Engineer: This site mixes exposed hydrophobic side chains with polar and charged ones, so a binder has to cover a greasy surface without stranding groups that need water or a hydrogen-bond partner. The target is an anti-sigma factor antagonist from Verrucomicrobiota.

Its sequence is: MKPTVRTHPNAVVIELEGDADLATVPEFQKIVREQMKAGVKRLIIDFTKVTFVNTPVWAVVVEYYQHASSSGTEFALAGIQGRVDASFKIVRLGDFITHLPTVEAALTATDLTSKR

The starting nanobody is: QVQLQESGGGLVQAGGSLRLSCAASGSIISYGLLGWYRQAPGKQREFVAISLASLTRYAGSVKGRFTISRDNAKNTVYLQMNSLEPEDTAVYYCNVAYDNPKYWGQGTQVTVSA

Analyst: Every structure and binding outcome here is a computed prediction, and none is measured. Numbering runs sequentially along each chain, without an antibody scheme. Each candidate is made from the incumbent, the best design so far, and compared with it.

Engineer: Take the binder's Tyr31 to His in CDR1, Ala53 to Ser in CDR2 and Ala97 to Ile in CDR3. Tyr31 rests on target Leu22 and Pro56, Ala53 meets target Ala59 and Val62, and Ala97 has a backbone hydrogen bond to target Thr55. What happens?

Analyst: Predicted binding is reduced, so the starting design stays. The candidate has no reliable placement on the target, which leaves the cause open.

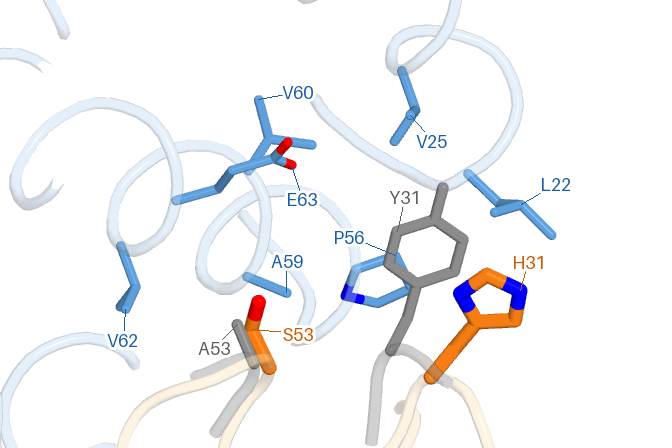
Tyr31 to His and Ala53 to Ser near target Leu22, Pro56, Ala59 and Val62, with old side chains gray, new ones orange and target residues blue. Each close-up shows one of several predicted models, with close polar atoms joined by dashes; the text counts only contacts that most of the models share.

Engineer: What about Leu33 to Phe, Arg57 to His and Asn100 to Asp? Leu33 touches target Ile90 and Val91, Arg57 forms a salt bridge with target Asp95 and lies against Phe96, and Asn100 meets target Phe52.

Analyst: Together they are predicted to strengthen binding, and all are kept. Phe33 adds target Thr55 to its contacts, His57 hydrogen-bonds to target Asp95 while staying on Phe96, and Asp100 adds a salt bridge with target Arg83. Binder Tyr37, Asp99 and Pro101 also engage, though Tyr31 loses its packing. Broader coverage and the new charge pair may both help.

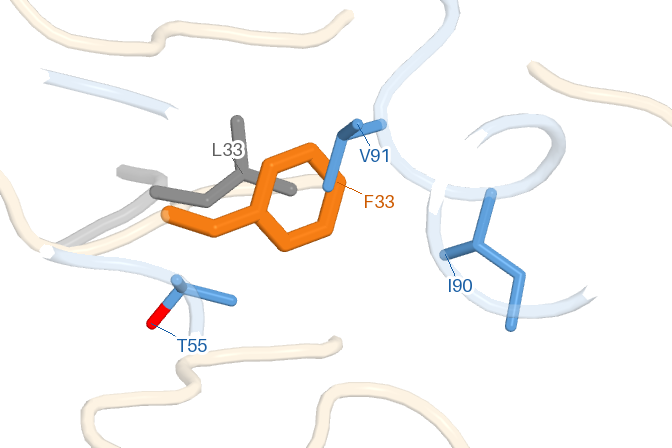
Leu33 to Phe beside target Thr55, Ile90 and Val91.

Engineer: And Gly32 to Ala, in CDR1? The glycine only grazes target Thr55.

Analyst: That is a predicted gain, and Ala32 joins the incumbent. It hardly touches the target either, but its neighbour Tyr31 regains target Pro56 and makes a backbone hydrogen bond to Thr55. Alanine allows fewer backbone conformations than glycine, so it may steady the loop.

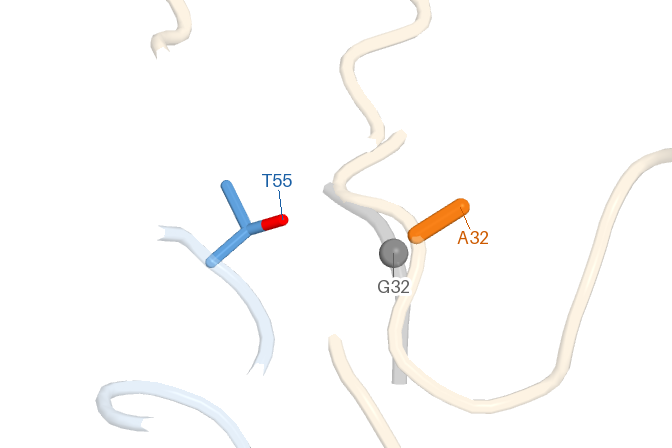
Gly32 to Ala next to target Thr55.

Engineer: Leu52 in CDR2 lies against the target helix at Trp58, Ala59 and Val62. How does Leu52 to Val fare?

Analyst: It is predicted to destabilize the complex greatly and is dropped. No dependable bound arrangement emerges. Valine is shorter and branches closer to the backbone, so it plausibly fits this hydrophobic patch less well.

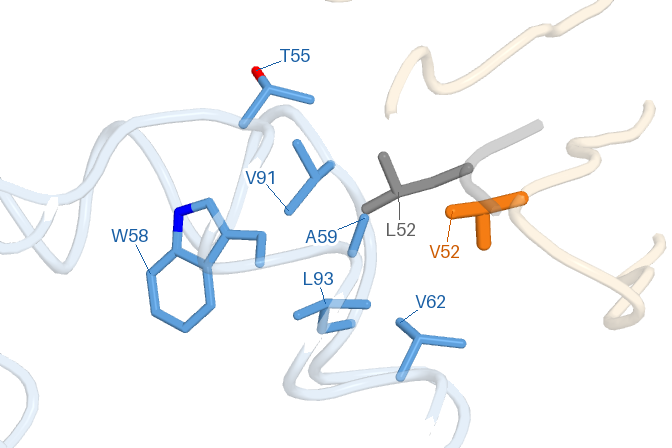
Leu52 to Val among target Trp58, Ala59, Val62 and Leu93.

Engineer: Suppose the substitution is His57 to Arg, restoring the starting residue. The histidine hydrogen-bonds to target Asp95 and sits against both it and Phe96.

Analyst: The predicted loss is large, so His57 stays. Arginine keeps target Phe96 but does not recover its original salt bridge with Asp95, and CDR3 contacts shift. Histidine seems to fit better in this setting. Opposite charges near each other do not guarantee a pair.

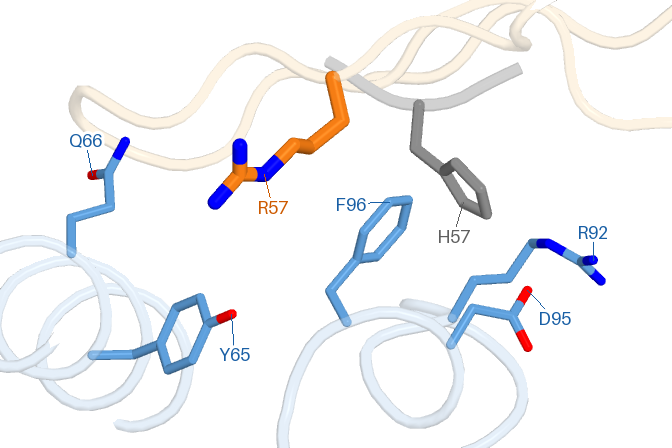
His57 to Arg with target Arg92, Asp95 and Phe96.

Engineer: What if His57 to Arg comes with Asp100 to Asn and Lys102 to Glu? Besides the histidine's contacts, Asp100 leans on target Phe52 and Lys102 brushes target Ile90.

Analyst: Predicted binding is again sharply reduced, and none is kept. Arg57 touches only target Phe96, Asn100 moves to target Ile90, and Glu102 remains peripheral. Binder Tyr37 and Asp99 lose their hydrogen bonds. Since Arg57 alone gives a large predicted loss, this says little about its companions.

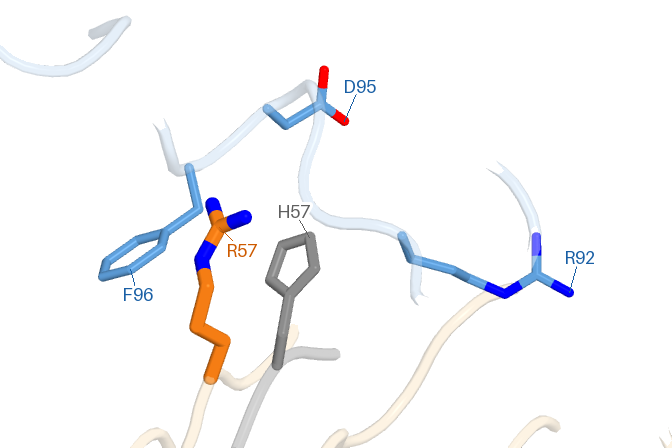
His57 to Arg near target Arg92, Asp95 and Phe96.

Engineer: Consider Ser54 to Thr, Ala97 to Tyr and Lys102 to Leu. Ser54 hydrogen-bonds to target Gln66, Ala97 has its backbone bond to target Thr55, and Lys102 is at the edge of target Ile90.

Analyst: This set is predicted to stabilize the complex and becomes the incumbent. Tyr97 spreads across target Thr55, Ser87, Ile90 and Val91, hydrogen-bonding to Ser87. Leu102 settles on target Ile90, Thr54 keeps the bond to target Gln66, and binder Tyr98 gains target Asn54 and Pro56. A ring tipped with a hydroxyl seems well suited to a greasy patch containing a serine, though its share cannot be separated out.

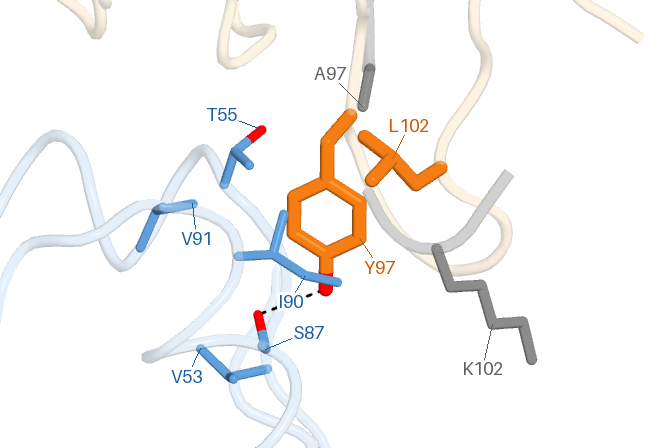
Ala97 to Tyr and Lys102 to Leu with target Thr55, Ser87, Ile90 and Val91.

Engineer: How about Leu55 to Tyr, His57 to Gly and Asp100 to Ser? Leu55 covers target Val62 and Phe96, His57 engages target Asp95 and Phe96, and Asp100 pairs with target Arg83.

Analyst: They are predicted to weaken binding, and the incumbent stands. Tyr55 keeps the leucine's partners, but Gly57 and Ser100 make no lasting contact. The missing hydrogen bond and salt bridge are likely costs, and the larger ring reaches nothing new in return.

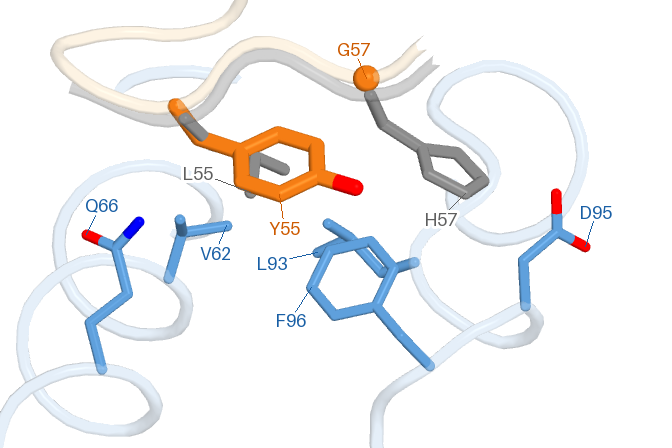
Leu55 to Tyr and His57 to Gly beside target Val62, Asp95 and Phe96.

Engineer: And Ala53 to Asn, Leu55 to Gln and Asp100 to Asn? Ala53 sits on target Ala59, Leu55 on target Val62 and Phe96, and Asp100 bridges to target Arg83.

Analyst: A large predicted loss rules this candidate out. Its placement is too uncertain to read contacts from. Putting amides against hydrophobic surface could carry a desolvation cost, and asparagine lacks the charge for a salt bridge, but these are inferences.

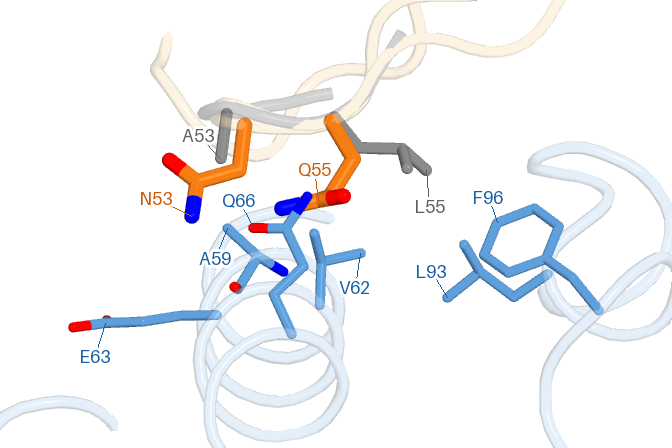
Leu55 to Gln and Ala53 to Asn, laid onto the incumbent's pose, near target Ala59, Val62 and Phe96.

Engineer: Now take Ala53 to Glu, Tyr97 to Asp and Tyr98 to Phe. Ala53 touches target Ala59, and Tyr97 spans target Thr55, Ser87, Ile90 and Val91. Tyr98 meets target Asn54 and Pro56 and bonds backbone to backbone with Thr55.

Analyst: Predicted binding falls steeply, so these are discarded. Glu53 still touches target Ala59, but Asp97 retains only target Thr55, which Phe98 scarcely reaches. The salt bridge to target Arg83 also goes. A short, charged side chain is probably a poor replacement for a ring over hydrophobic surface.

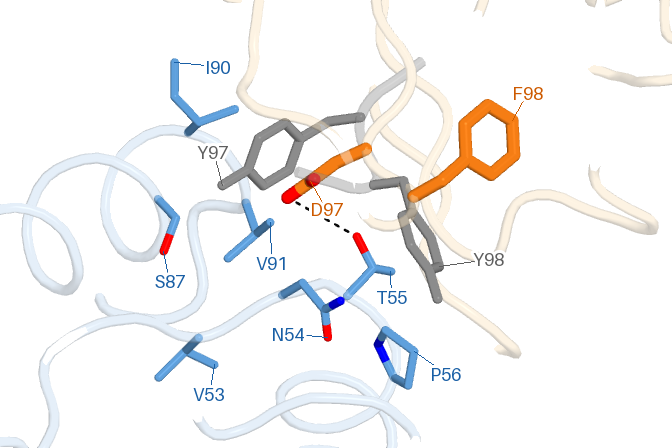
Tyr97 to Asp and Tyr98 to Phe with target Thr55, Pro56, Ser87 and Ile90.

Engineer: What does Leu52 to Val do in this incumbent, where the leucine contacts target Trp58 and Ala59?

Analyst: It is predicted to weaken binding, and Leu52 stays. Valine only skims target Ala59 and Val62. Binder Ala53 loses its contact and Thr54 its bond to target Gln66, although binder Phe33 and Ile50 gain packing. Both valine candidates suggest that reach matters here as well as hydrophobicity.

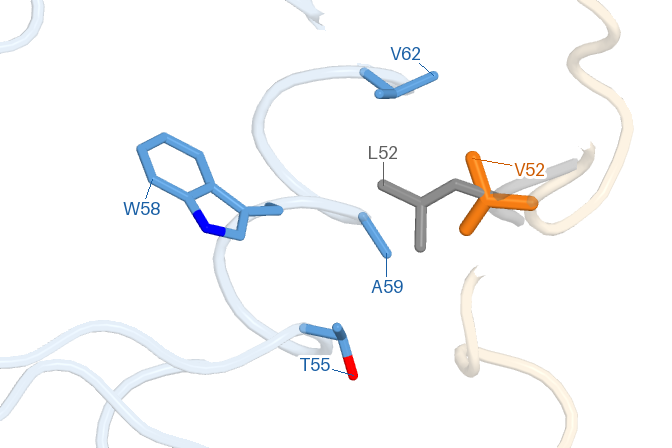
Leu52 to Val beside target Trp58, Ala59 and Val62.

Engineer: Leu34 in CDR1 has no consistent contact with the target. What comes of Leu34 to Pro?

Analyst: Predicted binding is improved, and Pro34 is carried forward. It makes no regular contact either, but adjacent Phe33 gains target Thr55, Trp58 and Ala59. Binder Leu52 gives up target Trp58 and Ala59, and binder Asp100 loses its salt bridge. Proline may restrict the backbone in a way that positions Phe33, though the contacts alone do not explain the gain.

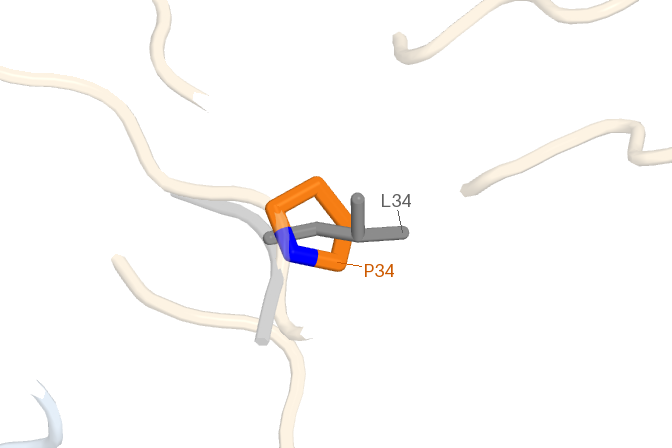
Leu34 to Pro, with no target residue close enough to draw.

Engineer: And Tyr31 to Asp? The tyrosine lies on target Leu22 and Pro56, with a backbone hydrogen bond to Thr55.

Analyst: Predicted binding is essentially unchanged, so the incumbent keeps Tyr31. Aspartate preserves the backbone bond and loses the packing, which suggests that the ring contributes little.

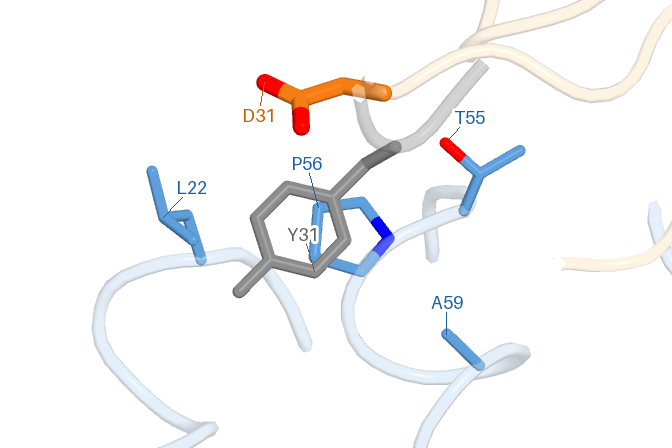
Tyr31 to Asp near target Leu22, Thr55 and Pro56.

Engineer: What of Tyr31 to Asn, Ile50 to Tyr and Tyr97 to Ser? Tyr31 has those same contacts, Ile50 meets target Val91 and Arg92, and Tyr97 covers the patch around target Ser87.

Analyst: They are predicted to destabilize the complex severely and are set aside. There is no trustworthy bound structure to inspect. Since position 31 tolerates losing its ring, crowding at 50 or lost coverage at 97 seems the likelier cause.

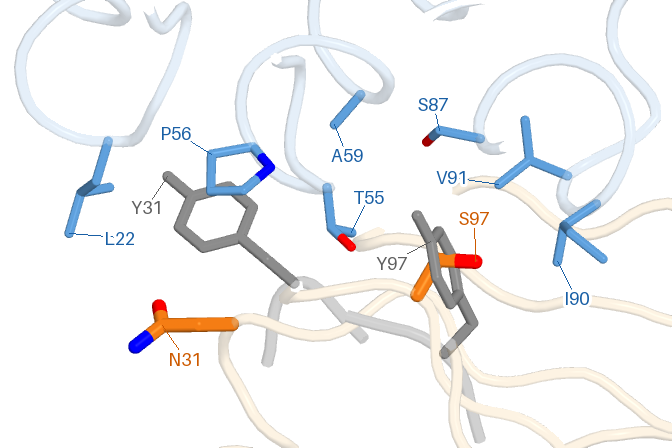
Tyr97 to Ser and Tyr31 to Asn with target Leu22, Pro56, Ser87 and Ile90.

Engineer: Phe33 now rests against target Thr55, Trp58, Ala59 and Val91. How does Phe33 to Leu compare?

Analyst: It brings a large predicted loss, and Phe33 remains. Leucine holds target Thr55 and Val91 but misses Trp58 and Ala59. This substitution isolates the position, and the broad ring probably matters because it spans both target helices.

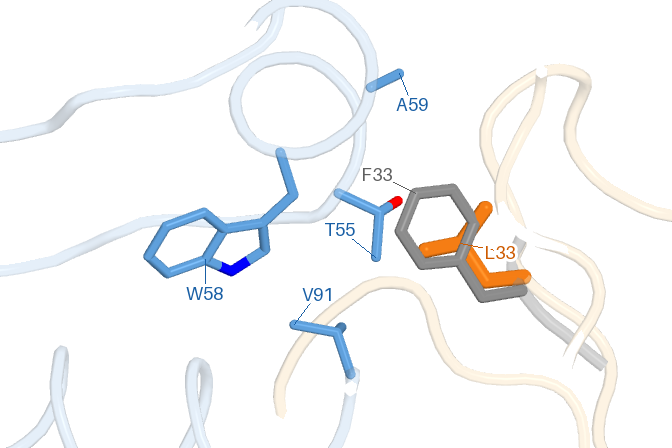
Phe33 to Leu among target Thr55, Trp58, Ala59 and Val91.

Engineer: Suppose Phe33 to Leu comes with Thr54 to Ser and Tyr97 to Leu. Phe33 spans those helices, Thr54 bonds to target Gln66 through backbone and side chain, and Tyr97 bonds to target Ser87 within its patch.

Analyst: Predicted binding is much reduced, and the incumbent holds. Here Leu33 keeps all the ring's partners, so reach alone may not explain that position. Ser54 retains only the side-chain bond, while Leu97 touches target Thr55, Ile90 and Val91 but loses Ser87. Binder Tyr98 also loses its backbone bond. Lost hydrogen bonding may add to the cost of Leu33.

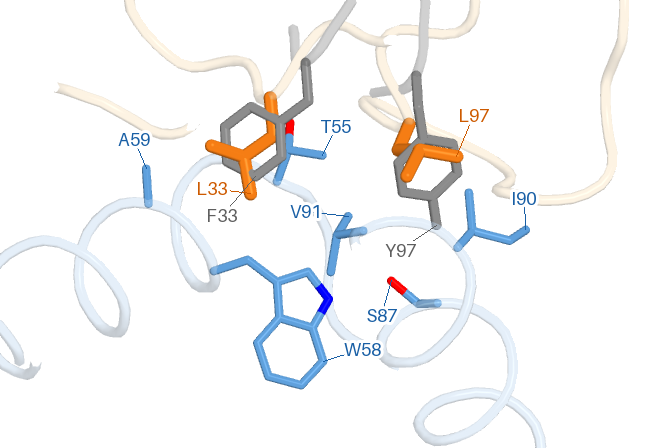
Tyr97 to Leu and Phe33 to Leu with target Thr55, Trp58, Ser87 and Val91.

Engineer: And Ile50 to Leu, Thr54 to Ser and Tyr97 to His? Ile50 contacts target Val91 and Arg92, Thr54 bonds to target Gln66, and Tyr97 covers target Thr55, Ser87, Ile90 and Val91.

Analyst: The combination is predicted to weaken binding greatly and is not kept. Leu50 has the same partners, Ser54 again lacks the backbone bond, and His97 loses target Ser87 and Val91. Histidine may be too short to stand in for tyrosine, though the other substitutions could contribute.

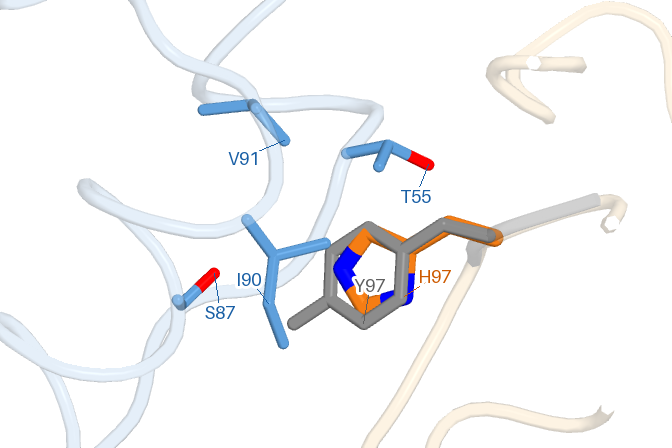
Tyr97 to His beside target Thr55, Ser87, Ile90 and Val91.

Engineer: Which design comes out best overall?

Analyst: The incumbent carrying Ala32, Phe33, Pro34, Thr54, His57, Tyr97, Asp100 and Leu102. Its predicted binding is far better than the starting design's, and its interface is modelled with confidence.

Its sequence is: QVQLQESGGGLVQAGGSLRLSCAASGSIISYAFPGWYRQAPGKQREFVAISLATLTHYAGSVKGRFTISRDNAKNTVYLQMNSLEPEDTAVYYCNVYYDDPLYWGQGTQVTVSA

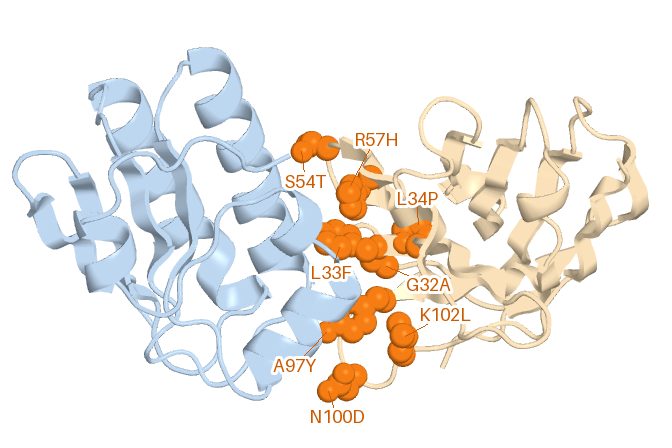
The whole final complex, with the target pale blue, the binder pale orange and side chains that differ from the start as orange spheres.

Engineer: So what does this target want from a binder?

Analyst: The predictions favor broad hydrophobic coverage of its helices, with hydrogen bonds alongside. Single substitutions give the clearest evidence: phenylalanine at binder position 33 over target Trp58, Ala59 and Val91, leucine's length at 52 near target Val62, and histidine at 57 against target Asp95 and Phe96. They also favor Ala32 and Pro34, which may shape CDR1.

Combined substitutions support, less directly, tyrosine at 97 over target Ser87 and Ile90, threonine at 54 for target Gln66, and nonpolar side chains at 53, 55 and 102. The ring at 31 appears dispensable, and the best design does without the salt bridge to target Arg83. The predictions disfavor smaller side chains at 33, 52 and probably 97, arginine at 57, and, more tentatively, polar groups facing the hydrophobic patches.